The surface this binder covers has an acidic center lined with aromatic rings, bordered by loops rich in serine, glycine and cysteine. It belongs to the Ch-type lysozyme domain of probable GH family 25 lysozyme 3 from Dictyostelium discoideum. All structures and binding effects here are computed, not measured.

The target: GNGIDISSGTNPSSSDLACLAKQNSKIIVQTWSGGYGFNSNVPSIVQAAKSAGLSVDLYAFLCSQCSGITDPAEAIKTLVSKLNGVKYGTLWIDVEQCNGCWSSTLSSNAQYVQTAVQTASQLGVNVGVYSSEGEWPQTVGSLTSLSSFPLWYAHYDNNPSFSDQGYNFGGWSKAVMKQYQGTTTQCGVSVDLNWFPGSGSSTTSSSATSS

The starting minibinder, 77 residues long: MTPDELLAAAREGRLHPAVRLERRVVDGRPRLVYAFDASVPAPAALAPSEPVAILSDPQLDTFVRKLRKMGLLRDPR

In silico complex, binder last:
Amino acid sequence: GNGIDISSGTNPSSSDLACLAKQNSKIIVQTWSGGYGFNSNVPSIVQAAKSAGLSVDLYAFLCSQCSGITDPAEAIKTLVSKLNGVKYGTLWIDVEQCNGCWSSTLSSNAQYVQTAVQTASQLGVNVGVYSSEGEWPQTVGSLTSLSSFPLWYAHYDNNPSFSDQGYNFGGWSKAVMKQYQGTTTQCGVSVDLNWFPGSGSSTTSSSATSS
Amino acid sequence: MTPDELLAAAREGRLHPAVRLERRVVDGRPRLVYAFDASVPAPAALAPSEPVAILSDPQLDTFVRKLRKMGLLRDPR
């Protein structure tokens, strides 16, 4: 299946979302930006996306070194409280470097991410992790304790499949979604491109019978 | 996004002022150069940096994508 993700700086209209739904079955919307906190456009975007027939996930870009709410448990509790009444699938915790976002101490960053994910899980959220083979070690080092949570990974090879196996980091041996192309434009909206297997695709490992 | 489009974003107030941009000649070629100014209050605790030249389209794409996620860059009006 095809999916698109948008950042908190992007606020598509209902007509934009109806257009996006012609090529995609899922949208992933940024719900938290480090020092800014909650994306107040999320409730209306989610309502309009669902009306267009899109399934909706969210992602949180956390920042341990930003101003505002930096404590990982407090940030997650605040986020989940602000999402009250919003219907979404998975909340993805975005783990990647940016300037000034993380400490230079990888073990402290690992503890931060563990706490964020575990807090969301304890609150009953369907939580997963977004990262990449390049970004994970630079951010959290050799952390492997989260490998039982779903993985959404990035590898910009323009290949909508898992054949690259770019999910072999952090103790993961499988993924549920791949971000395969960075920012492009669909329906006048800045999006990243994602792929995930359809419900029939893994049972068409009966591909052994068709090959 | 092109270098000109990012500079336009700055002029239009869509780029946070703690993100400093200019064109500068680097190794005989005009390049977009950025730095983070820690003296400008921002929602993100930006680490101050020496000026960094953007040398390729993939570097620019990565920089822009991260600025958007940090809430430091908004889409065009």

The binder's second helix sets R65, K66 and K69 against the target's acidic D94, E96 and E135, while a binder loop around P43 rests on target G35 and Y36. Each round modifies the running best, initially this design.

Carrying R11A, A45G, R68Q and M70R, the modelled complex appears far less stable than the running best. Binder position 11 has no lasting contact, G45 gains a backbone hydrogen bond to target S67, and position 68 only grazes the surface. R70 keeps methionine's contacts with target F61, C98 and C101 but brings charge to that nonpolar patch, a plausible cost that this round cannot isolate.

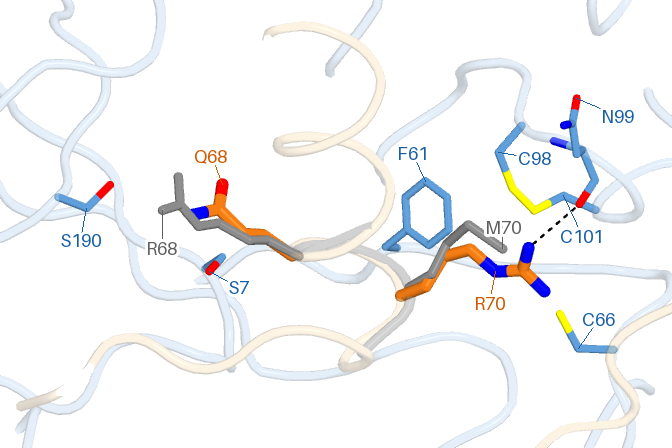
M70R and R68Q, with old side chains gray, new ones orange, and target residues, including S7, F61 and C98, blue. The close-ups each come from a single predicted structure, whose polar contacts are dashed; some don't hold up in repeat predictions, and the text doesn't count them.

Introducing A47S, R65L, R68L and M70T sharply lowers predicted affinity. The binder no longer settles into a reliable pose. Leucine cannot reproduce R65's salt bridge to target E96, and threonine lacks M70's nonpolar reach, though any of the replacements could contribute.

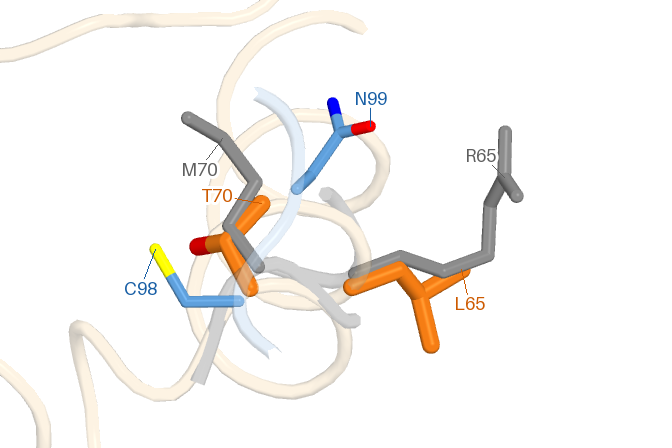
M70T and R65L with target C98 and N99, the old binder overlaid on the new pose.

Next come P43L, A47N, K69M and L73H. Predicted binding is greatly diminished, again without a dependable pose. Among other changes, the binder gives up the proline lying against target Y36 and the lysine charge paired with target D94 and E96.

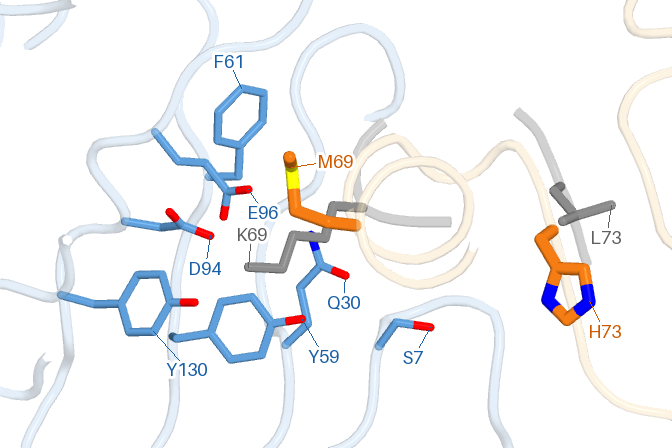
K69M and L73H with target Y59, F61, D94 and E96.

With R65A alone, the modelled complex appears less stable. The arginine forms a salt bridge with target E96 and a hydrogen bond with target Y156, whereas alanine just brushes Y156 and T183. The site probably rewards a long polar side chain.

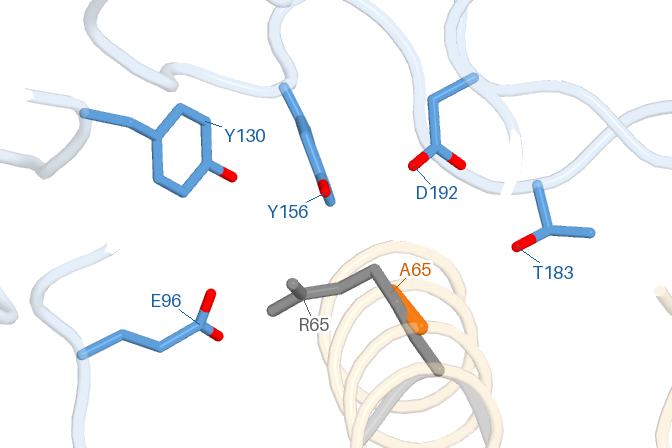
R65A with target E96, Y156 and T183.

Introducing A44I, A45H, K69M and M70L greatly decreases predicted affinity. Binder I44 takes over P43's contacts with target G35 and Y36, H45 engages target S67, and L70 still meets target F61 and C98. M69 stays against F61 but cannot form salt bridges with target D94 and E96, making the missing charge one likely culprit.

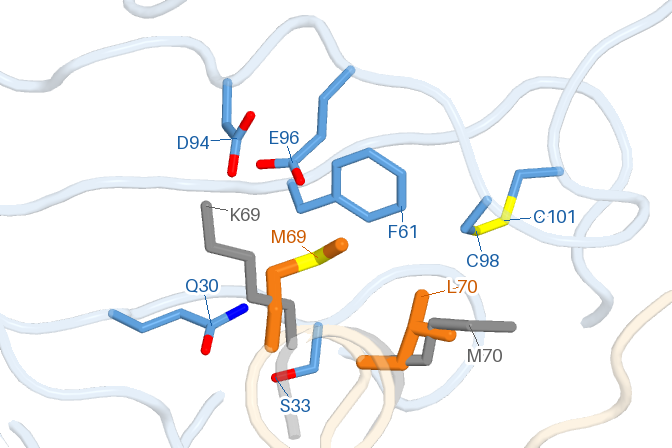
K69M and M70L with target F61, D94, E96 and C98.

Here L46V is examined. Predicted binding is enhanced, and this becomes the running best. Both leucine and valine only skim target N99, but the neighboring binder A45 now nestles against target Q65 and G100. The beta-branched valine may favor a better-fitting loop shape, enough to offset losses elsewhere, including R65's salt bridge to target E96.

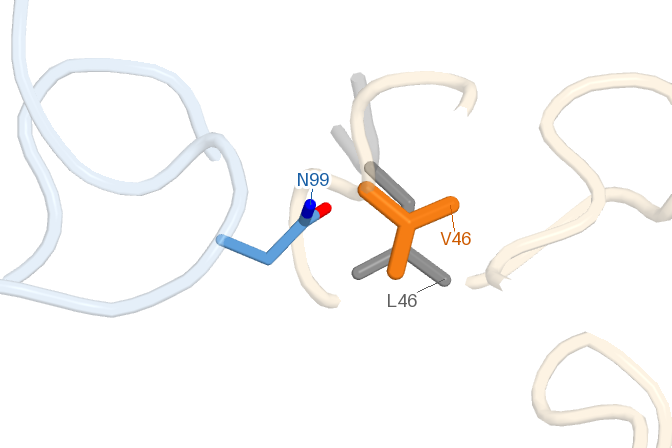
L46V with target N99.

Carrying K69R, the modelled complex appears less stable than the running best. Arginine keeps the salt bridges to target D94 and E96, adds another to D192 and hydrogen bonds to Y59. However, binder M70 loses contact with target F61, and A45 with target C66 and G100. The bulkier charged group may disturb the surrounding fit.

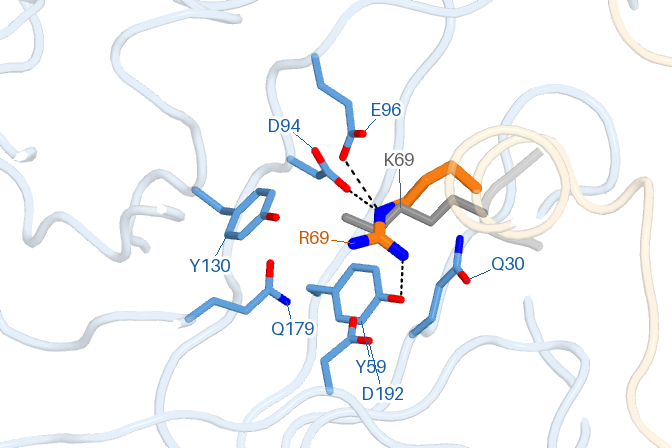
K69R with target Y59, D94, E96 and D192.

Introducing A47T leaves predicted affinity about the same, and the replacement is not kept. Both residues hydrogen bond to target N99 through their backbone, which may explain why the side chain matters little here.

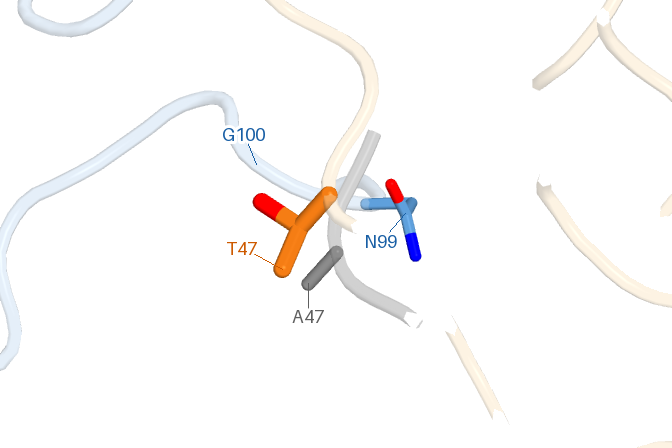
A47T with target N99 and G100.

This round examines M70R by itself. Predicted binding is diminished. Like methionine, arginine lies against target F61, C98 and C101, and it adds a hydrogen bond to the backbone of N99. That bond probably fails to repay the cost of drawing a charge out of water onto a nonpolar patch.

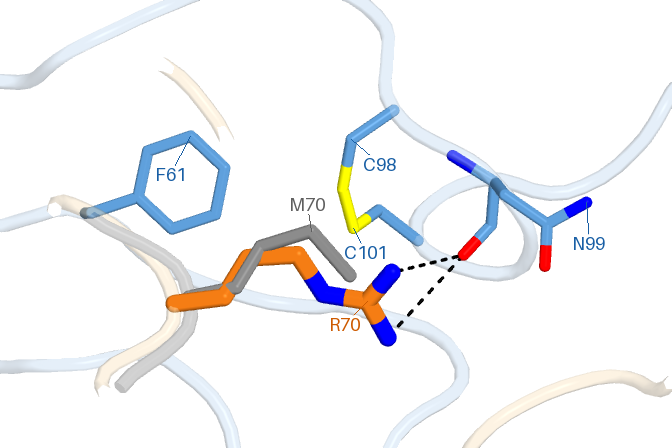
M70R with target F61, C98, N99 and C101.

With K69F, the modelled complex appears far less stable, and no convincing pose emerges. Lysine lays its hydrocarbon stem along target Y59 and F61 while its charged tip meets D94 and E96. Phenylalanine might suit the rings, but it leaves the acids without a countercharge.

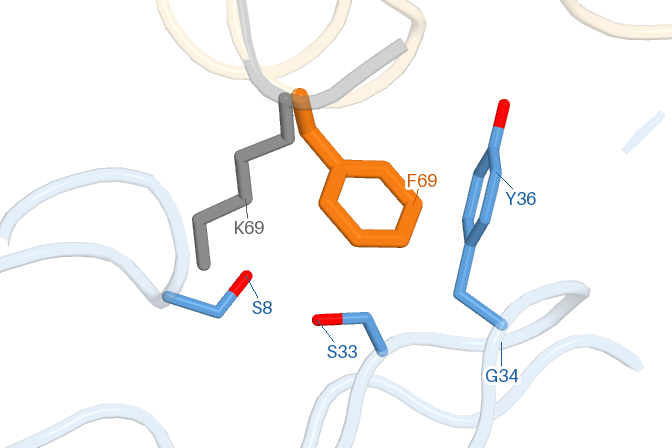
K69F with target S8, S33, G34 and Y36, the old binder overlaid on the new pose.

Introducing R77H probably lowers predicted affinity. In the running best, this terminal arginine forms a salt bridge with target D16 and a hydrogen bond to the backbone of target G188. Histidine, shorter and mostly neutral, holds no lasting contact, and the arginine stays.

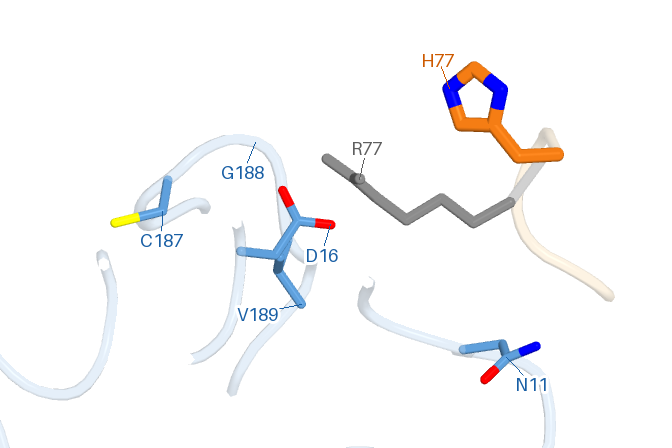
R77H with target D16 and G188.

Here the replacement is A45E. Predicted binding is weakened. Alanine fits closely against target Q65, C66 and G100, whereas glutamate only grazes them, and binder A47 loses its hydrogen bond to target N99. A long, charged side chain seems hard to accommodate where these loops meet.

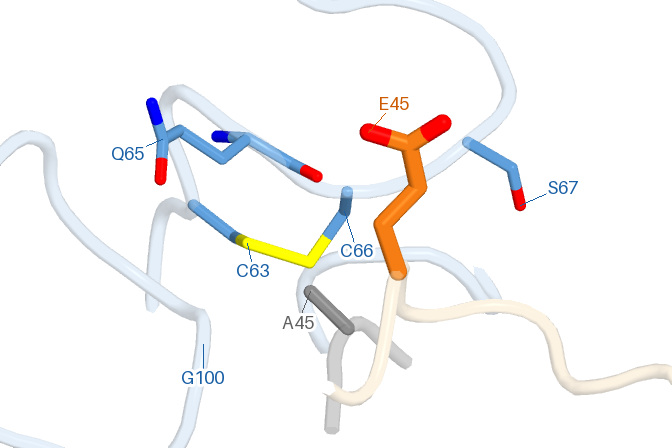
A45E with target Q65, C66 and G100.

Carrying R68Q, the modelled complex appears less stable. In the running best, R68 leans on target S7 and hydrogen bonds to target S190. Glutamine keeps that bond and adds one to target T183, but gives up the S7 packing, while binder K66 loses its salt bridge to target E96. Those losses may outweigh the new bond.

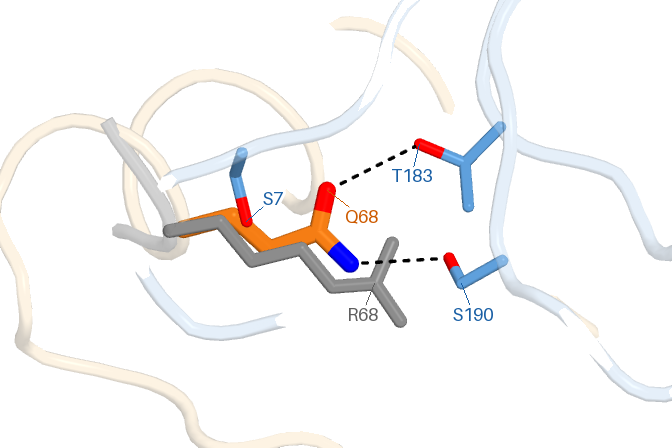
R68Q with target S7, T183 and S190.

Introducing K69V sharply decreases predicted affinity, leaving the binder's placement uncertain. Short, uncharged valine cannot replace lysine's salt bridges to target D94 and E96, which again suggests that nonpolar contact is not enough at this position.

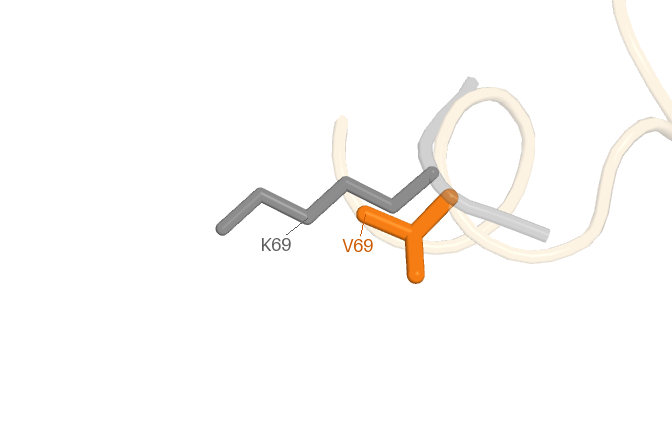
K69V, with the old binder overlaid on the new pose.

Now A42D, A45G, A47T and L55R are examined together. Predicted binding is enhanced, and all four enter the running best. Binder D42 and R55 have no lasting target contact, G45 trades alanine's packing for a light touch on target G100, and T47 keeps the backbone bond to target N99. These contacts do not explain the gain, and no single replacement can be credited.

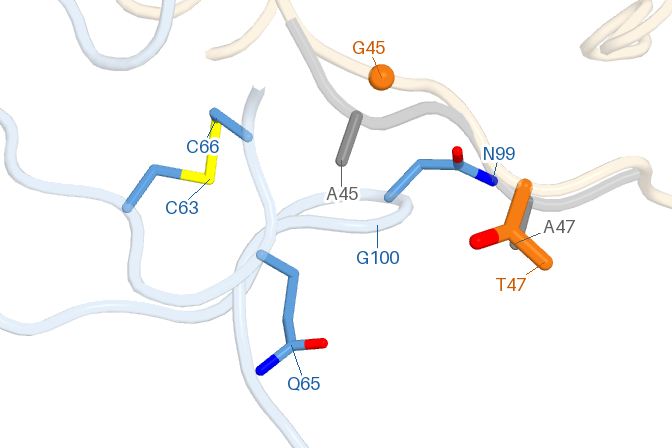
A45G and A47T with target Q65, C66, N99 and G100.

With H16S, the modelled complex appears more stable than the running best, so the replacement is kept. Histidine and serine both make only glancing contact with target Y36. But binder D42 now rests against Y36 and hydrogen bonds to it, and T47 adds a side-chain hydrogen bond to target N99. The smaller serine may leave room for the aspartate to reach the tyrosine.

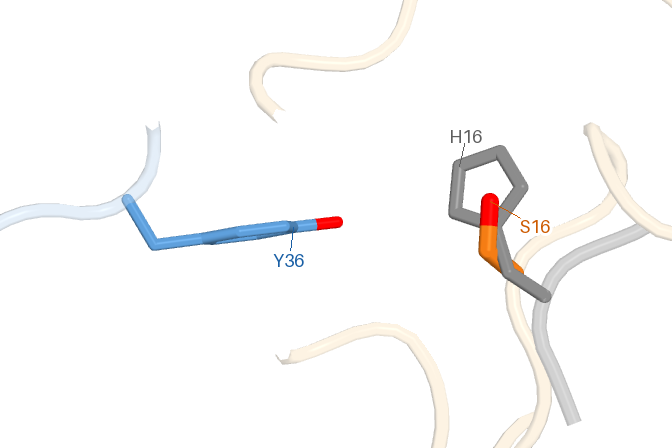
H16S with target Y36.

That design is the overall best. It carries H16S, A42D, A45G, L46V, A47T and L55R, has a confidently modelled interface, and is predicted to bind far better than the start.

Its sequence: MTPDELLAAAREGRLSPAVRLERRVVDGRPRLVYAFDASVPDPAGVTPSEPVAIRSDPQLDTFVRKLRKMGLLRDPR

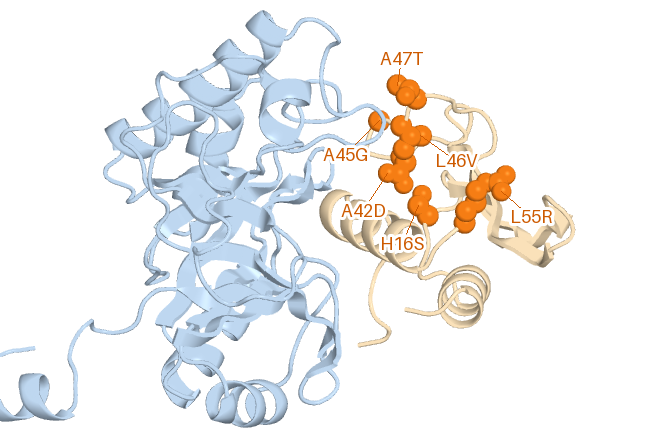
The whole final complex, with the target pale blue, the binder pale orange, and side chains that differ from the start as orange spheres.

The predictions favor a binder that meets this target's acidic center with a positively charged helix. Binder position 69 is best served by lysine, whose slim stem lies on target Y59 and F61 and whose tip pairs with D94 and E96. Arginine fares worse there, and phenylalanine and valine far worse. Around it, the favored design keeps K66 for target E96 and E135, R65 for target Y156, R68 for target S190, and an uncharged M70 for target F61 and C98. At the binder's tail, D75 holds target G9 and T10, and R77 probably helps by reaching target D16.

At the edge of the site, the predictions favor a close-fitting binder loop: P43 and D42 on target Y36 with a small residue nearby at 16, valine over leucine at 46, a small side chain or none at 45, and a backbone at 47 that bonds to target N99. They argue against glutamate at 45, arginine at 70, and trading the helix's long basic side chains for shorter neutral ones.